Substitutions in a nanobody directed at YcgZ

The target is the two-component-system connector protein YcgZ from an unclassified Erwinia.

Target sequence: MRQSGHESENAENHSHFISSPSLPSQQETMGKIVVEILRSGEPLNRKSLCARLLGHLEAASSQEQERHYHQLIELLFGRT

Starting nanobody, numbered sequentially along the chain: QVQLVESGGGLVQAGGSLTLSCVASGRTESIYMMGWFRQAPGKEREFVAAITLSTGSTNYADSVKGRFTISRDDAKNTVYLQMNSLKPEETAVYYCAALVVVTRGRRIVVSEYWGQGTQVTVSS

Backbone model:
């Protein structure tokens, strides 16, 4: 029984069927952002929320993450 | 730092169409997002549509989805709102707004700018 193309590496290919992990809800992300701001000592307001969300957007690694952060920024856009 | 001027409002019959324009001037290179909001008398201002200028991604309020289209002409620094199948309850002042983002090193500074508004009246 030799190593051959069937060995091993093919078993790990099954993990490729696993879908991407789901994104957090908007509420979960906003809660996290609020805690980040409060821990940093910055004022909590719409501008600081947008700035943090833009920072996360720059670090986003997928289109789904980008859409998630864009939608949160849109929720804050135009609010008094 | 950024000025927004709306145009294209007016009177239209129910079921009709209008195109609103918003021309941005000033430091337009820093605009991240532009959008349209509306306010009917005695009501709170509400979101209508937005476009992210870097990606072209659009978003709409549920009440206008499928009937309104936001678009842009980057060469003219102009954003448009095409409004089709207008309803009387969409009578309002329509405002253009811009979200401006300036990054200096590690600091992100966010500002909002608003136009003066353009009246849209939809008659029965």
């Amino acid at each position: 029984m030799r190593q051959s193309g069937h060995e091993s590496e093919n078993a790990e290919n099954h993990s490729h069927f696993i879908s991407s992990p789901s994104l957090p809800s908007q509420q979960e992300t906003m809660g996290k952002i609020v805690v980040e701001i409060l821990r940093s000592g910055e004022p909590l307001n719409r501008k600081s929320l947008c700035a943090r969300l833009l920072g996360h957007l720059e670090a986003a690694s997928s289109q789904e993450q980008e859409r998630h952060y864009h939608q949160l920024i849109e929720l804050l856009f135009g609010r008094t | 730092q950024v000025q927004l001027v709306e145009s294209g409002g007016g009177l239209v019959q129910a079921g009709g169409s209008l195109t609103l324009s918003c021309v941005a001037s000033g430091r337009t290179e820093s605009i991240y997002m532009m959008g349209w909001f509306r306010q009917a008398p005695g009501k709170e201002r509400e979101f209508v549509a937005a476009i992210t200028l870097s990606t072209g991604s659009t978003n709409y309020a549920d009440s206008v989805k499928g009937r309104f289209t936001i678009s842009r002409d980057d060469a003219k620094n102009t954003v448009y709102l095409q409004m089709n199948s207008l309803k009387p309850e969409e009578t309002a002042v329509y405002y253009c707004a811009a979200l401006v983002v300036v990054t200096r090193g590690r600091r992100i500074v966010v500002s909002e700018y608003w136009g003066q508004g353009t009246q849209v009246t939809v008659s029965s």

All structures and effects described here are computed from models of the binding interface, not measured.

The first design, p.Ala98Val, leaves predicted affinity essentially unchanged. Alanine and valine at this CDR3 position both only graze Phe77 of the target, so the added methyl groups appear to find little to grip. The starting nanobody remains the parent sequence.

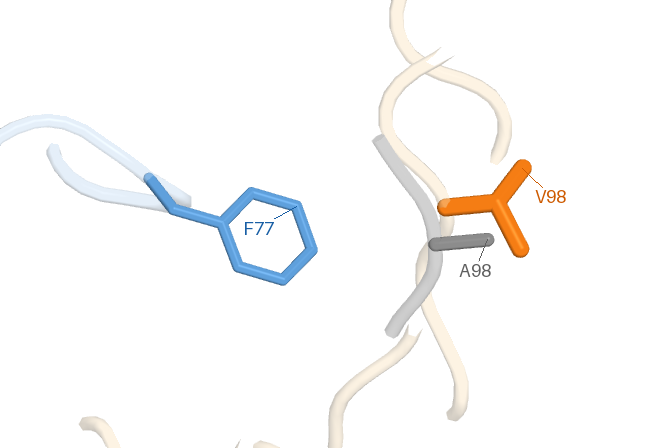
The p.Ala98Val substitution beside target Phe77, with the old side chain in gray, the new one in orange and the target in blue. The close-ups each come from a single predicted structure, whose polar contacts are dashed; some don't hold up in repeat predictions, and the text doesn't count them.

The design p.Tyr32Val/p.Ile108Tyr is a poorer predicted binder. In the parent sequence, Tyr32 of CDR1 lies against target Leu54, Leu57, His70 and Ile73 and hydrogen-bonds to His70, while Ile108 of CDR3 rests on target Ala51 and Leu54. Valine lacks the reach and hydroxyl of tyrosine, but the variant cannot be placed reliably on the target, and neither substitution can be blamed alone. Both are discarded.

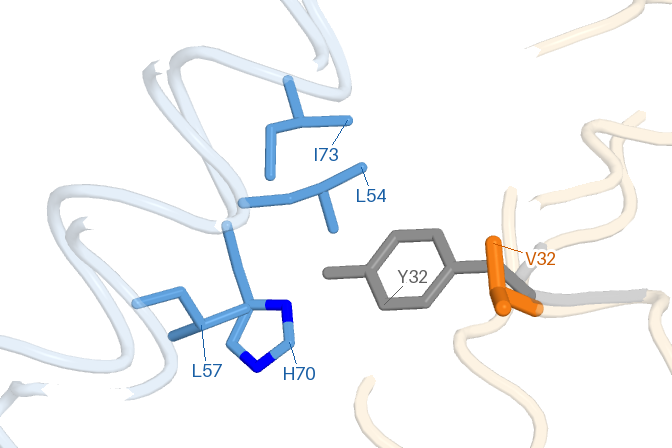
The p.Tyr32Val substitution, overlaid on the parent pose, with target Leu54, Leu57, His70 and Ile73.

With p.Met33Ile, predicted affinity increases greatly. Both side chains at this CDR1 position contact target Glu74 and Phe77, but new contacts appear nearby: nanobody Phe47 meets target Phe77, Phe37 meets Thr80, and Thr55 meets His70. The shorter, more rigid isoleucine may let the surrounding surface settle closer to the target helix. This design becomes the parent sequence.

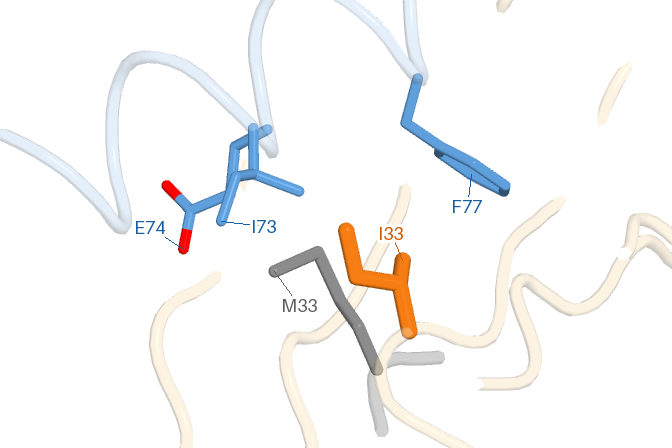
The p.Met33Ile substitution with target Ile73, Glu74 and Phe77.

Next, p.Thr55Ile is predicted to improve binding. This CDR2 residue touches target His70 before and after, and framework Phe37 gains a contact with target Gly78. Exchanging a hydroxyl for hydrocarbon plausibly gives the histidine ring a better surface to lie against. The substitution is carried forward.

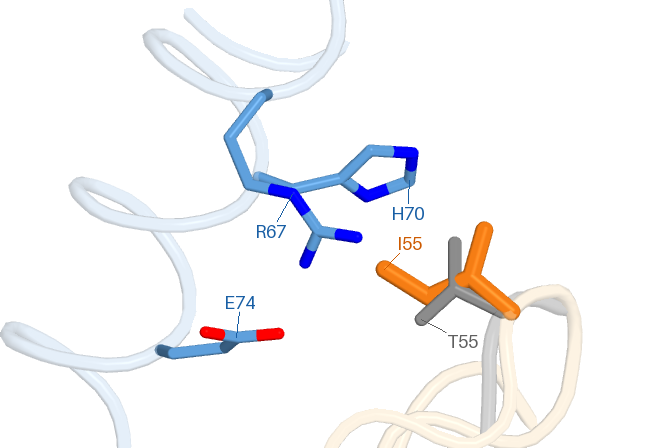
The p.Thr55Ile substitution with target Arg67, His70 and Glu74.

Predicted affinity decreases with p.Thr52Ile/p.Ser57Arg. Both original CDR2 residues hydrogen-bond to target Glu74. Ile52 offers only nonpolar contact with His70 and Glu74, while Arg57 lies along Gln71 and forms a salt bridge with Glu74, but also approaches the target's positively charged Arg67. Framework contacts with target Phe77 and Thr80 are lost too. Either the missing hydroxyls or charge repulsion could be responsible, and the pair is dropped.

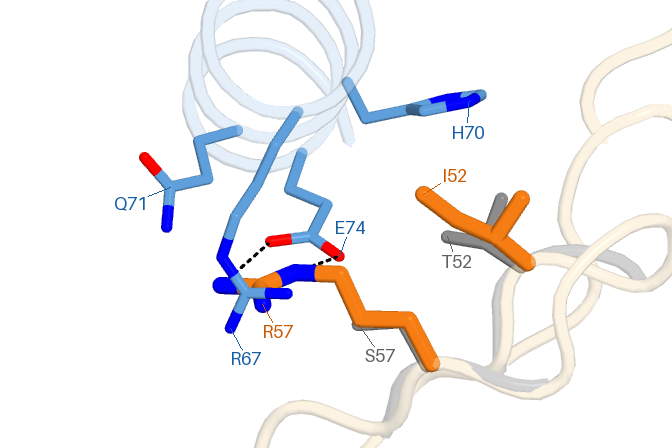
The p.Thr52Ile/p.Ser57Arg substitutions with target Arg67, His70, Gln71 and Glu74.

The design p.Ile33Leu/p.Leu99Ile is a much poorer predicted binder. In the parent sequence, Ile33 and CDR3 Leu99 both press on target Phe77; the variant yields no dependable model of the complex. These exchanges preserve size and hydrophobicity, which suggests that branching matters at one or both positions. Neither is kept.

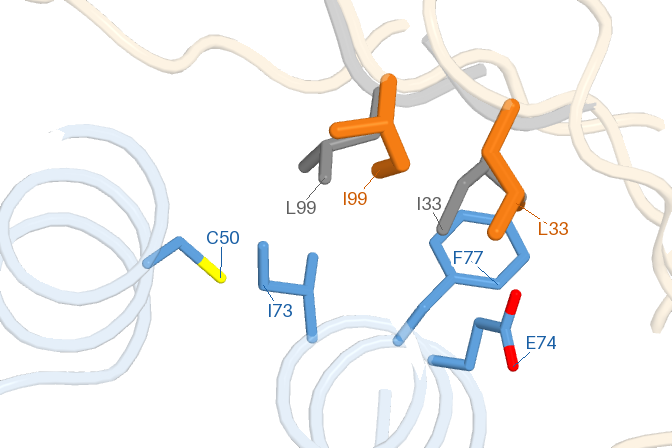
The p.Ile33Leu/p.Leu99Ile substitutions, overlaid on the parent pose, with target Cys50, Ile73, Glu74 and Phe77.

The reversion p.Ile33Met is predicted to impair binding severely. Methionine touches target Ile73 as well as Glu74 and Phe77, yet nanobody Phe47 loses its hold on Phe77. A longer side chain can evidently reach more of the target while accommodating its neighbors less well. Ile33 stays.

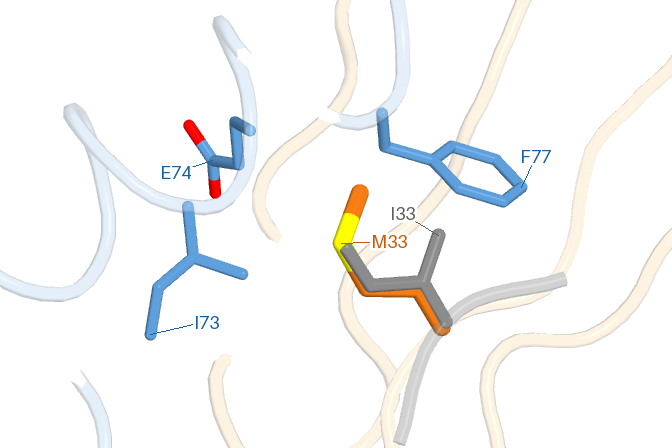
The p.Ile33Met substitution with target Ile73, Glu74 and Phe77.

For p.Ile33Asn, predicted affinity decreases sharply. Asparagine still touches target Phe77 but no longer Glu74, and nanobody Phe47 again parts from Phe77. A polar amide is probably a poor partner for this aromatic ring. Taken with methionine, the result suggests a need for both nonpolar character and isoleucine's compact shape. The parent sequence is retained.

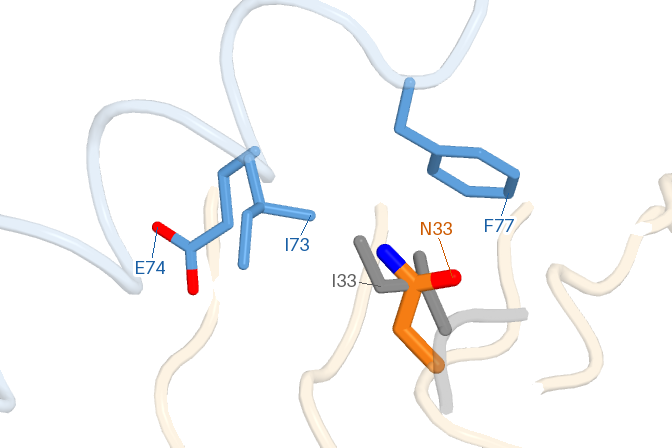
The p.Ile33Asn substitution with target Ile73, Glu74 and Phe77.

The CDR3 design p.Thr103Arg/p.Ile108Trp is a better predicted binder. Thr103 has no stable partner, whereas Arg103 forms a salt bridge with target Glu58. Trp108 preserves the contacts with target Ala51 and Leu54 and adds a hydrogen bond to Glu58, as its indole NH allows, although nanobody Tyr32 loses touch with Leu54. Engaging the glutamate is a likely source of the gain, but the two contributions cannot be separated. Both enter the parent sequence.

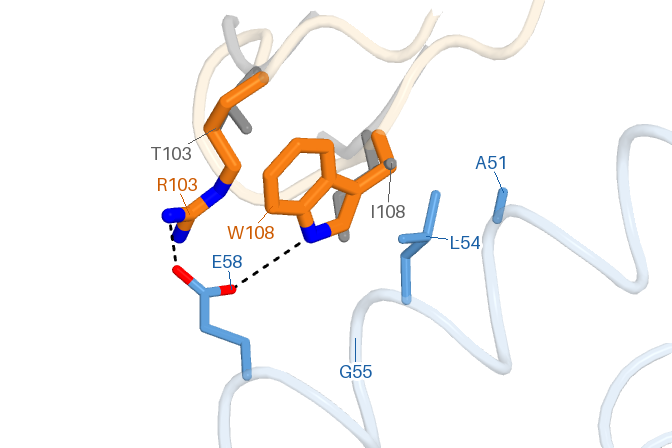
The p.Thr103Arg/p.Ile108Trp substitutions with target Ala51, Leu54, Gly55 and Glu58.

The substitution p.Val102Thr has no appreciable effect on predicted binding. Neither residue makes lasting contact with the target from this CDR3 position, so the added polarity presumably goes unfelt. Val102 is kept.

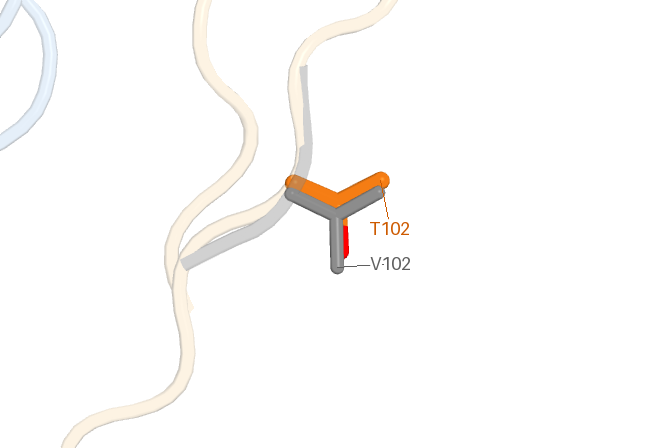
The p.Val102Thr substitution, with no target residue near enough to draw.

On its own, p.Ser57Arg leaves predicted affinity about level. A salt bridge replaces the hydrogen bond to target Glu74, but the arginine also lies against target Arg67, so attraction and repulsion may cancel. Nanobody Tyr32 gains contact with target Leu57, while Thr52 loses its packing against Glu74. This points to p.Thr52Ile as the likelier liability in the earlier pair, although the parent sequence has since changed. Ser57 remains.

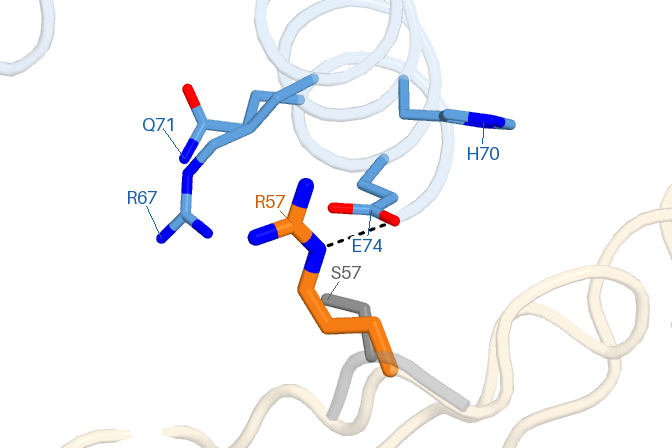
The p.Ser57Arg substitution with target Arg67, His70, Gln71 and Glu74.

With p.Tyr32Arg, the nanobody is a far poorer predicted binder. Tyrosine contacts target His70 and Ile73 and hydrogen-bonds to the histidine; arginine instead touches Leu54 and forms a salt bridge with Glu58. The whole nanobody shifts, gaining contacts with target His70 and Glu74 through other residues, but pulling its Ile33 off Glu74 and its Phe47 off Phe77 and Gly78. The new interactions apparently cannot repay the disrupted packing, and the design is set aside.

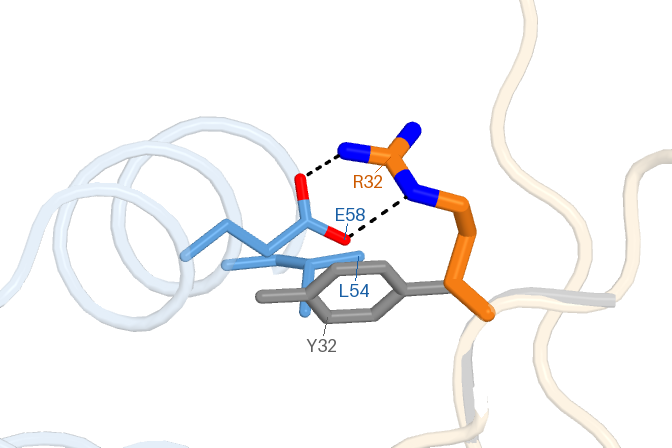
The p.Tyr32Arg substitution with target Leu54 and Glu58, the parent nanobody overlaid on the new pose.

Repeated in the current parent sequence, p.Ala98Val is neutral for predicted binding. The position stays at the margin of target Phe77, and neighboring nanobody Ala97 loses its contact with that ring at no evident cost. Ala98 is retained.

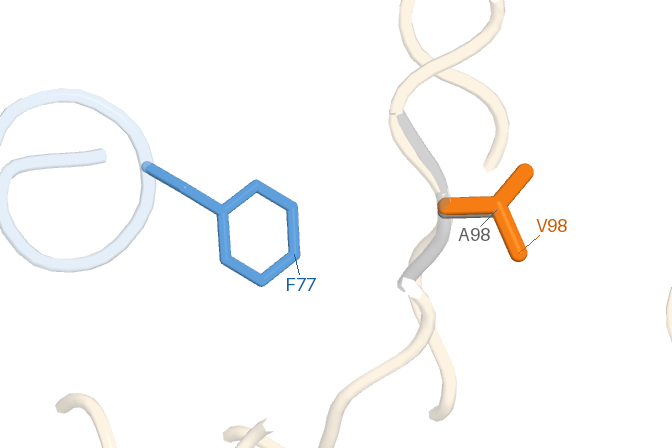
The p.Ala98Val substitution in the current parent sequence, with target Phe77.

The substitution p.Tyr32Gln is predicted to impair binding greatly. No trustworthy pose emerges, so its contacts cannot be read. Glutamine can form hydrogen bonds but has no ring to lay against target His70 and Ile73, a lack shared by arginine and valine that may explain their common direction. Tyr32 stays.

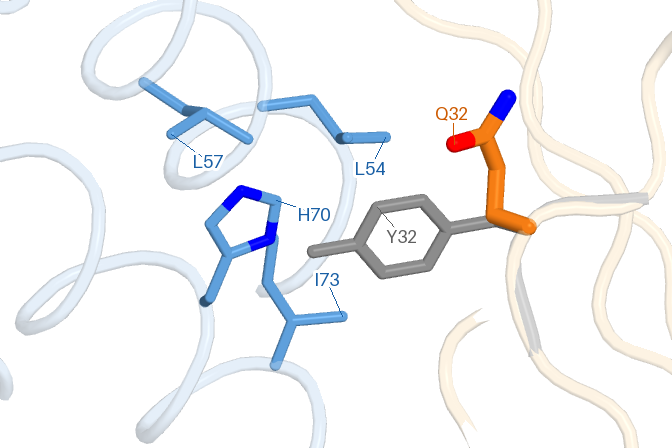
The p.Tyr32Gln substitution, overlaid on the parent pose, with target Leu54, Leu57, His70 and Ile73.

Predicted affinity holds steady with p.Arg104Val. Neither side chain engages the target consistently from this CDR3 position, which probably explains why removing the charge matters so little. The substitution is not adopted.

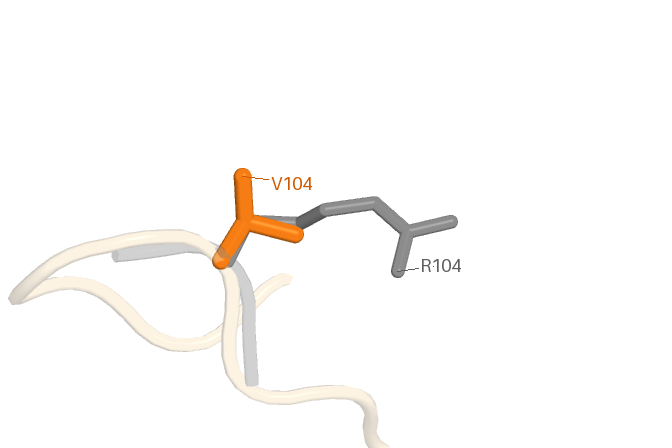
The p.Arg104Val substitution, with no target residue near enough to draw.

The design p.Ser111Asp is an equivalent predicted binder. Serine in CDR3 only brushes target Lys47, whereas aspartate forms a salt bridge with it. The contacts do not explain the absence of a gain, though surface ion pairs often do little more than replace interactions with water. The parent sequence stands.

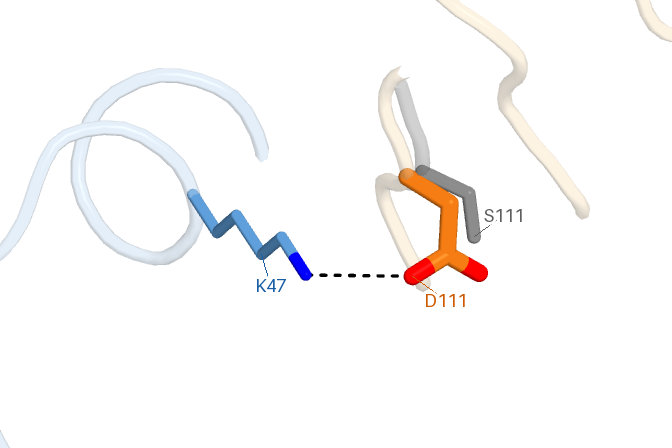
The p.Ser111Asp substitution with target Lys47.

The best design overall is p.Met33Ile/p.Thr55Ile/p.Thr103Arg/p.Ile108Trp, a far better predicted binder than the starting nanobody, with a confidently modelled interface.

Final sequence: QVQLVESGGGLVQAGGSLTLSCVASGRTESIYIMGWFRQAPGKEREFVAAITLSIGSTNYADSVKGRFTISRDDAKNTVYLQMNSLKPEETAVYYCAALVVVRRGRRWVVSEYWGQGTQVTVSS

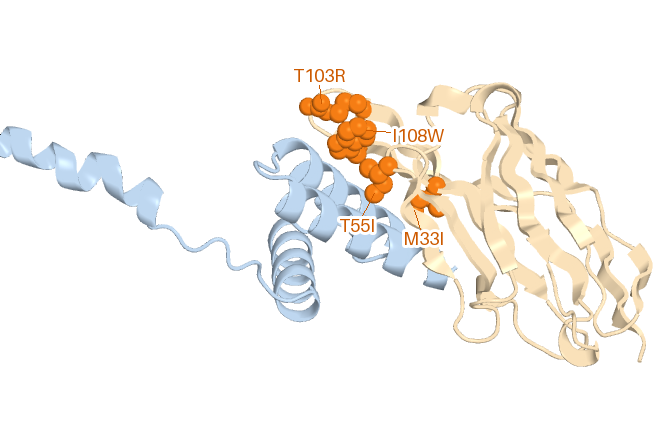
The final complex, with the target in pale blue, the nanobody in pale orange and the substituted side chains as orange spheres.

The predictions favor a close-fitting nonpolar surface around target Phe77, supplied by nanobody Ile33, Phe37, Phe47, Ala50, Ala97 and Leu99, with isoleucine clearly preferred at position 33. Along the same target helix, His70 is best met by Tyr32 and the hydrophobic Ile55, while Glu74 takes hydrogen bonds from the small polar Thr52, Ser57 and Asn59. On the other contacted helix, nanobody Val101, Trp108 and Val110 cover target Cys50, Ala51 and Leu54, and Arg103 and Trp108 are favored as a pair beside Glu58. Salt bridges from nanobody Arg107 to target Glu42 and from Glu112 to Arg46 complete the modelled interface, though their importance is untested.

The predictions argue against removing the aromatic residue at nanobody position 32, placing a flexible or polar residue at 33, reshuffling the branching at 33 and 99 together and, less certainly, giving up the hydroxyl at 52. The substitutions tried at 98, 102 and 104 bring no benefit, and neither do new salt bridges from 57 or 111. On this target, added charge pairs are no expected substitute for snug packing around Phe77 and His70.